Changing a minibinder against a Nocardia oxidase-like protein

The target was a pyridoxamine 5'-phosphate oxidase-like protein from Nocardia, possibly a single domain of it.

Target sequence: MPSFTDTHALSDAESLRRLGDISFGRIVYHRHALPTIQPVSHIVDAGVIFVHAEPHTLTLTPHRQAVAYEADTIDPATHAGWCVTVVGFAEDLTTRDIRTPLQHLLDVPHPHRVIRIRPEFITGTEYGPALHPIGNPGPESTHHNPSTS

The starting design was a helical minibinder of 94 residues.

Starting sequence: NKFLERIFRKELKILRKEAYELIDKARKLKGEDQEKGYEIADELVNPLLSLEIFITKFERANKADEPAIIDEIEDAIQAIYRLKEELKEHIENS

Predicted complex (target, then binder):
Amino acid sequence: MPSFTDTHALSDAESLRRLGDISFGRIVYHRHALPTIQPVSHIVDAGVIFVHAEPHTLTLTPHRQAVAYEADTIDPATHAGWCVTVVGFAEDLTTRDIRTPLQHLLDVPHPHRVIRIRPEFITGTEYGPALHPIGNPGPESTHHNPSTS
Amino acid sequence: NKFLERIFRKELKILRKEAYELIDKARKLKGEDQEKGYEIADELVNPLLSLEIFITKFERANKADEPAIIDEIEDAIQAIYRLKEELKEHIENS
């Protein structure tokens, strides 16, 4: 389990900027009154998240609904990185005029659902040993158990 | 306004409990009756989530923003009451 003793809260503005630096995350929504999580691609423009996915991978209804969105850069080896979680309202734009910031997403070879998420709450957290964890002395990390079967 | 916050939180707790009891009954329906029940349940879950969002906003709001947030809270509550009744009637008629 990662240590979270070296955590740092990010402002909303910094959280959105970091979210915009990457293009992949997870939308969380409810279907049949159960939580559902789907990995999706995104862009961020003017504080709004635009998501696209192949039509059959999202079971989110076309009506405006409350969702969460999460993206992170947590390194599985060091457990350092950042995580941004957004709670807000999603609206399906697939059948609307989207000639604005989503133009490049429309050039994808496959048909896609396009979802706009307007944030209501943003939580950003940076994790890591970036500073000096005094309680973690530099042990010999050489591993002498190479036995193979 | 901590008094209103507690009233809203209490109302949400009650409405959520009642709604999920109805949703659980709808899951036990069969065929087209279950499919219709799921449609209503999905519509019902959304104002429940919206209510949580808007109560949280109310708890964090300055006074100038409170009236608009209270309107959203009231709208969500009304939607929940309507959809709970719709789901209940559907279950009774199934």

The target's site combined strand residues (H30, R31, L34, Q65, A66, V87 to F89, E120, F121) with loops at H32 to A33 and T61 to R64. The binder laid its second helix across this surface, with its first helix reaching toward target A33. All structures and outcomes here came from computational prediction and may not reflect real binding. Each step was compared with the baseline, the best design up to that point.

The first step, D42→P/F54→L/R60→F, was predicted to be very harmful. Binder D42 had formed a salt bridge with target R31 and hydrogen bonds to the backbone of H32 and A33, while binder F54 and R60 had rested on target F89 and F121. The variant could not be placed reliably. Proline lacks those polar groups and strains a helix, making it a plausible but unproven culprit.

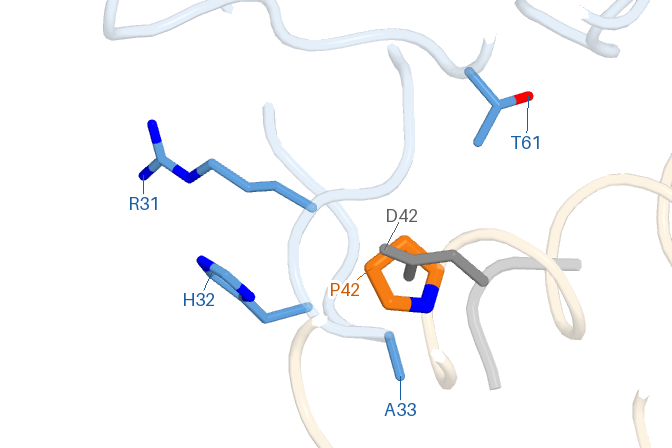
D42→P is shown near target R31, H32, A33 and T61, with the old side chain gray, the new one orange and target residues blue. Each close-up shows one of several predicted models, with close polar atoms joined by dashes; only those that persist from model to model count as bonds in the text.

F54→L alone underperformed in silico. The binder's phenylalanine had packed against target F89, whereas leucine found no stable partner. Binder I53 gained contact with target A66, but binder R27 lost its hydrogen bond to A33. Losing the ring pairing may have loosened the fit.

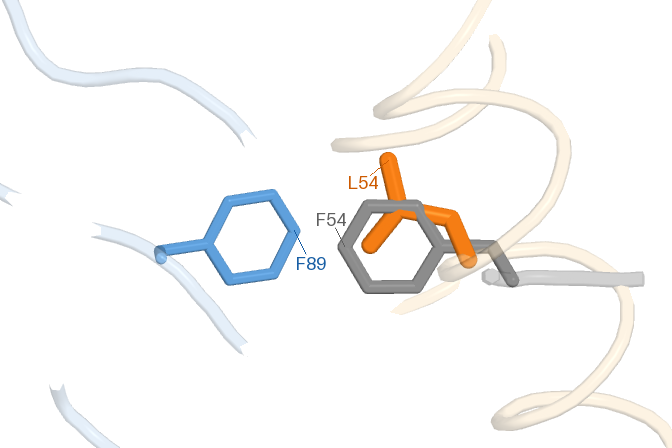
F54→L is shown beside target F89.

With Y38→V, predicted binding was reduced. Valine still touched target H32, as tyrosine had, but binder R27 lost its bond to the A33 backbone. A broad aromatic ring probably covered the histidine better than a short, branched side chain.

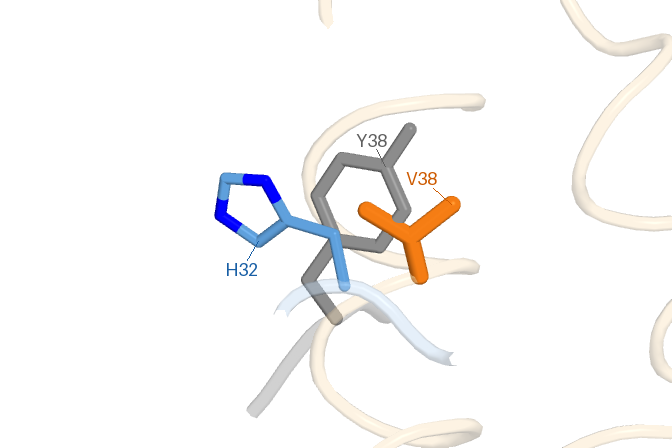
Y38→V is shown beside target H32.

I53→F was inferior by the score. Binder I53 had sat among target V87, F89, E120 and F121, and phenylalanine kept these neighbours while adding G88. Elsewhere, binder R27 lost its hold on target A33 and L34, and binder L49 left A66. The larger ring may have shifted the binder, so an extra local contact did not mean a better fit.

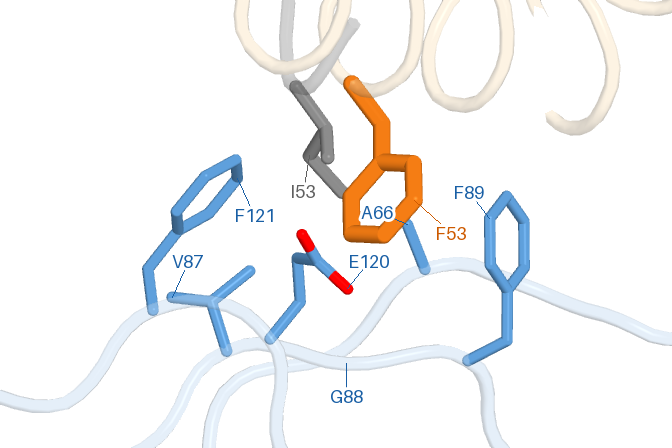
I53→F is shown with target A66, V87, G88, F89, E120 and F121.

R27→E/Y38→G/D42→Y underperformed severely in silico. All three original side chains had engaged the target's H32 loop, and without them no trustworthy complex emerged. Reversing a charge, removing a ring and replacing a small acid with a bulky aromatic could each have contributed.

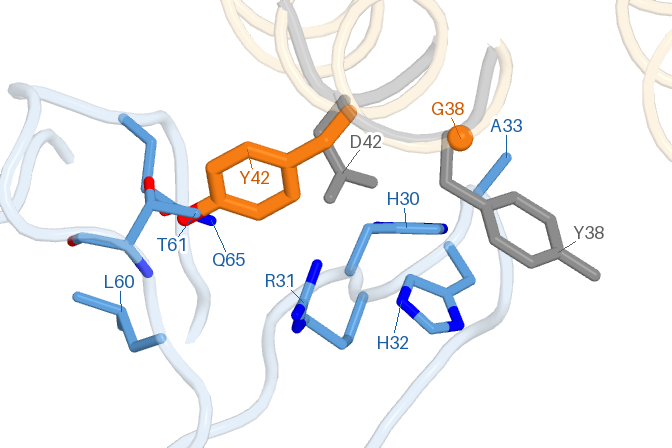
D42→Y and Y38→G are overlaid on the earlier design's pose, near target H30 to A33, L60, T61 and Q65.

Predicted binding was greatly reduced by Y20→V/Y38→N/R60→Y. Binder position 20 lost its faint contact with target A33, and tyrosine at 60 failed to keep arginine's contact with F121. Asparagine at 38 still met target H32, though with less surface to offer. The cost could not be assigned to any one swap.

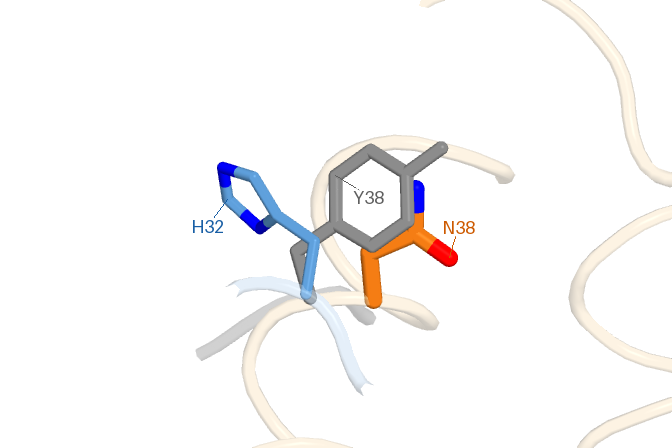
Y38→N is shown beside target H32.

Q34→L was predicted to be helpful and became the baseline. Neither side chain at this position in the binder's second helix held a lasting contact with the target, so the interface did not explain the gain. Leucine favors helices and may have steadied the binder itself.

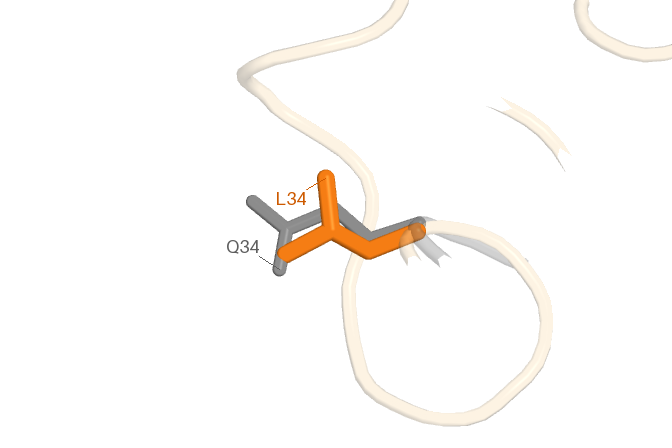
Q34→L is shown with no target residue close enough to draw.

On this new baseline, R27→I was predicted to be harmful. The binder's arginine had donated hydrogen bonds to the backbone of target H32 and A33 and lain against target L34. Isoleucine, short and nonpolar, did none of this. Binder D42 gained packing on H32, but binder I23 left A33, suggesting that arginine helped tether the first helix.

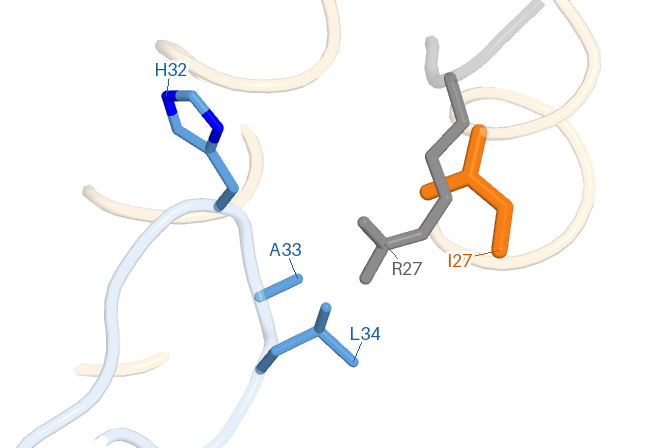
R27→I is shown with target H32, A33 and L34.

I23→M was far inferior by the score. Isoleucine had packed on target A33, which methionine only grazed. Although binder D42 gained packing on H32, binder R27 lost its bond to that residue and binder L49 left H30. A long, flexible side chain may have suited this spot less well than a compact, branched one.

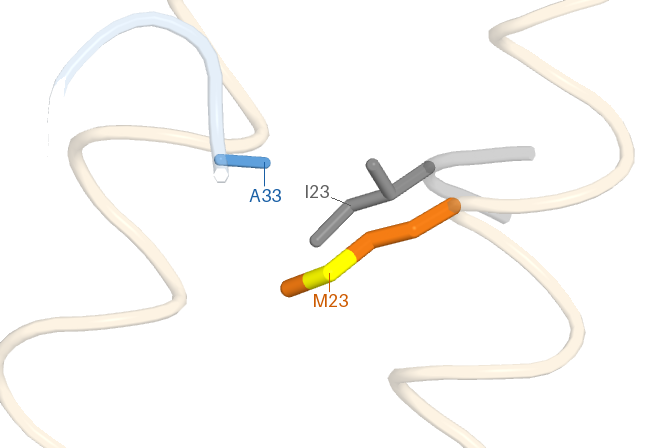
I23→M is shown beside target A33.

I23→V/S50→T/L83→N outperformed the baseline in silico and replaced it. Binder V23 kept the contact with target A33, and T50 kept the one with F89, where its added methyl group might have improved packing. Position 83, in the third helix, had no regular contact before or after. With the same partners throughout, no single swap could be credited.

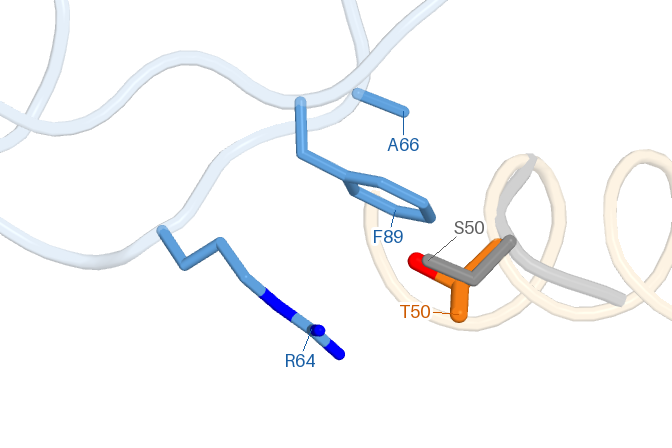
S50→T is shown with target R64, A66 and F89.

Predicted binding was improved by P47→A, which was also carried forward. Neither residue engaged the target consistently, and binder V23 even lost its contact with A33. Alanine restores the backbone hydrogen bond that proline cannot donate, so it may have regularized the second helix beside the interface residue N46.

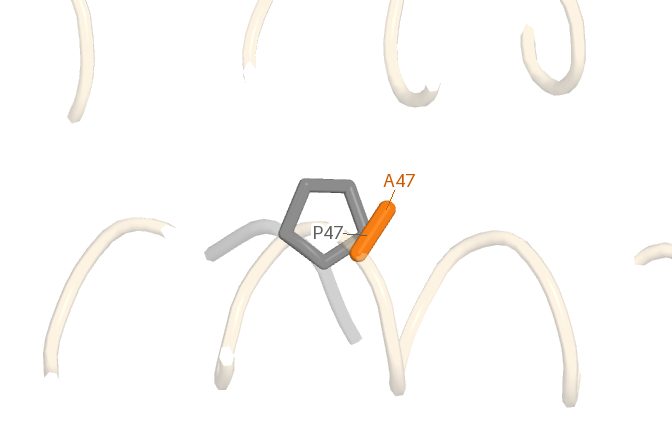
P47→A is shown with no target residue close enough to draw.

E72→D was predicted to be harmless, but brought no gain and was not kept. Glutamate on the binder's third helix had formed a salt bridge with target R64, which the shorter aspartate did not maintain. That charge pair apparently contributed little.

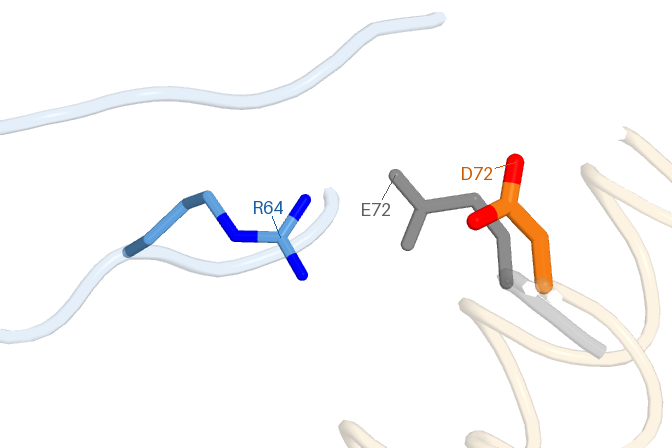
E72→D is shown beside target R64.

With D42→Q/E43→H/K57→N, predicted binding was sharply reduced. In this baseline, binder D42 packed on target R31 and bonded to the H32 and A33 backbone. Glutamine kept those bonds and engaged H30, but left R31. Binder position 43 lost target T61, while N57 traded lysine's salt bridge with E120 for a hydrogen bond and lost F121. Binder I53 gained A66. Neutral polar groups may have been poor substitutes for charges facing R31 and E120, though the swaps were not separated.

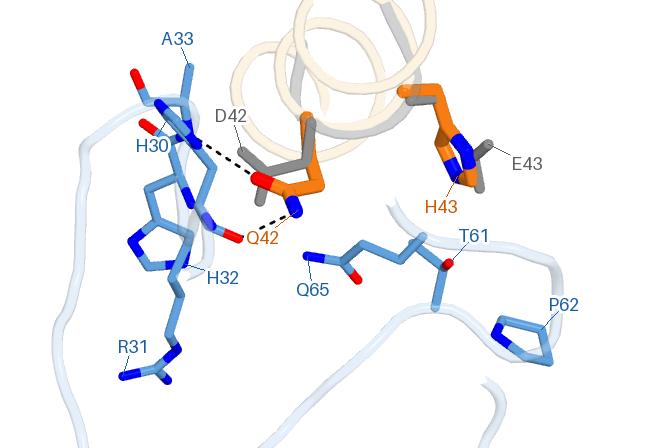
D42→Q and E43→H are shown with target H30 to A33, T61, P62 and Q65.

D42→V was predicted to be highly harmful. Valine touched target H32 but lost R31 and the backbone hydrogen bonds, and binder R27 lost its bond to H32 as well. This swap isolated position 42. Together with the other variants there, it suggested that the loop preferred a short, negatively charged hydrogen bond acceptor.

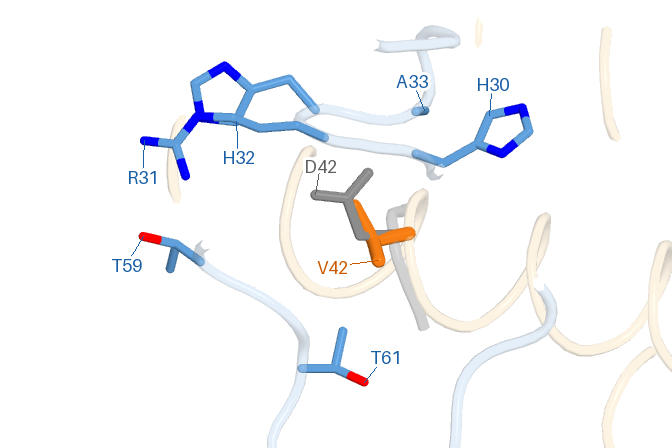
D42→V is shown with target H30 to A33, T59 and T61.

A41→V/E43→Y/F54→Q left predicted binding essentially unchanged, and the baseline stayed. Binder V41 packed more fully on target A33, Y43 left T61 and skimmed P62, and Q54 only brushed F89. Binder K57 gained packing on E120, while D42 lost its bond to A33. Gains may have offset losses, and the ring at 54 was evidently dispensable in this combination.

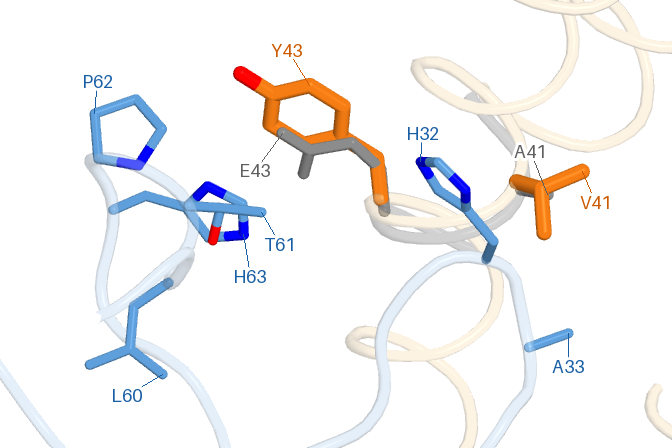
E43→Y and A41→V are shown with target H32, A33 and L60 to H63.

L49→E was about level with the baseline by the score and was not adopted. The binder's leucine had packed on target H30 and A66, and glutamate retained only H30. A neighbouring histidine can accommodate an acid, which may explain why a charge was tolerated.

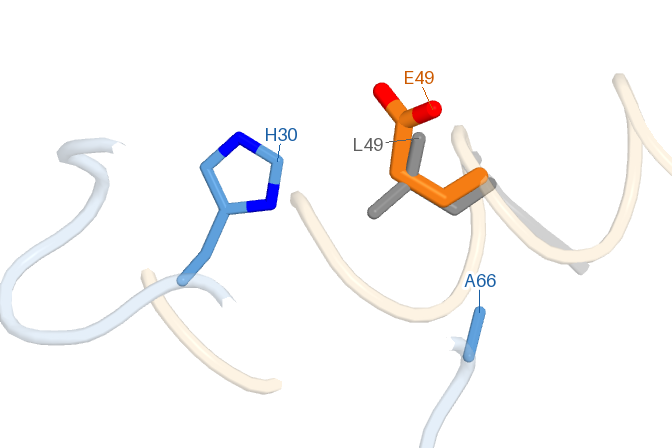
L49→E is shown with target H30 and A66.

R27→I/N46→Y/T50→I underperformed by a wide margin in silico. Binder position 27 again lost its bond to target H32. Binder N46 had bonded to the backbone of R64 and A66, whereas tyrosine bonded to and packed on H30, retaining only Q65 of the old partners. Binder I50 made just glancing contact with R64 and F89. Since R27→I had been unfavorable alone, the other swaps' share was uncertain.

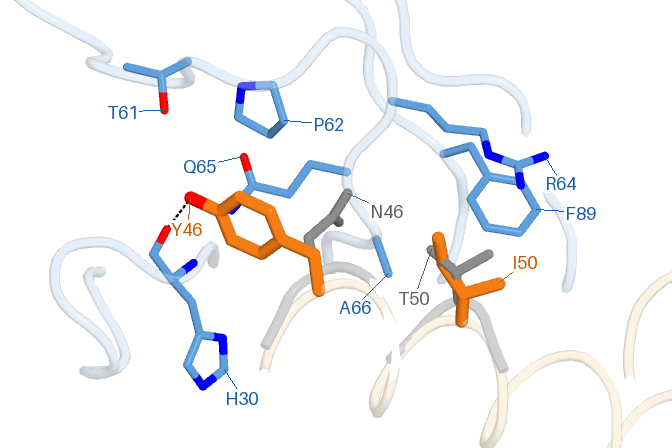
N46→Y and T50→I are shown with target H30, T61, P62, R64, Q65, A66 and F89.

I53→A was far inferior by the score. The binder's isoleucine had filled the space among target V87, F89, E120 and F121, while alanine scarcely reached V87 and F121. With phenylalanine also unfavorable, this largely hydrophobic patch seemed to call for a side chain of intermediate size.

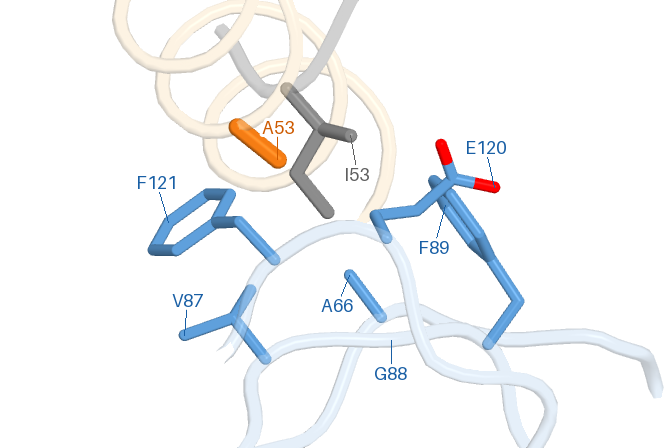
I53→A is shown with target A66, V87, G88, F89, E120 and F121.

The best design carried I23→V/Q34→L/P47→A/S50→T/L83→N. It was far superior to the start by the score, and its interface was predicted with confidence.

Final sequence: NKFLERIFRKELKILRKEAYELVDKARKLKGEDLEKGYEIADELVNALLTLEIFITKFERANKADEPAIIDEIEDAIQAIYRNKEELKEHIENS

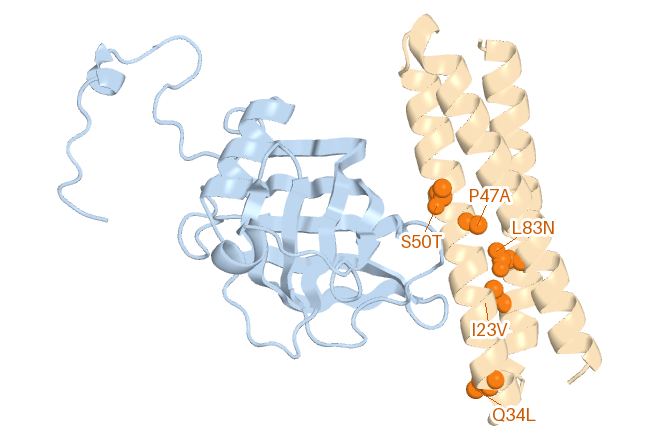
The final complex is shown with the target pale blue, the binder pale orange and side chains that differ from the start as orange spheres.

The predictions favored a binder that held both ends of this site. At the target's H32 loop, they favored aspartate at binder position 42 and arginine at 27 for backbone hydrogen bonds, with an aromatic ring at 38. At the patch formed by target V87, F89 and F121, they favored a medium, branched hydrophobe at binder position 53, flanked by serine or threonine at 50 and phenylalanine at 54. Binder N46, bonding to the target backbone, and K57 and R60, lying by E120 and F121, were retained, though never tested alone. Binder positions 49 and 72 were more forgiving.

Beyond direct contacts, the predictions favored helix-forming residues at binder positions 34 and 47. They argued against methionine at 23, a much smaller or larger side chain at 53, leucine at 54, valine at 38, and nonpolar replacements at 27 or 42.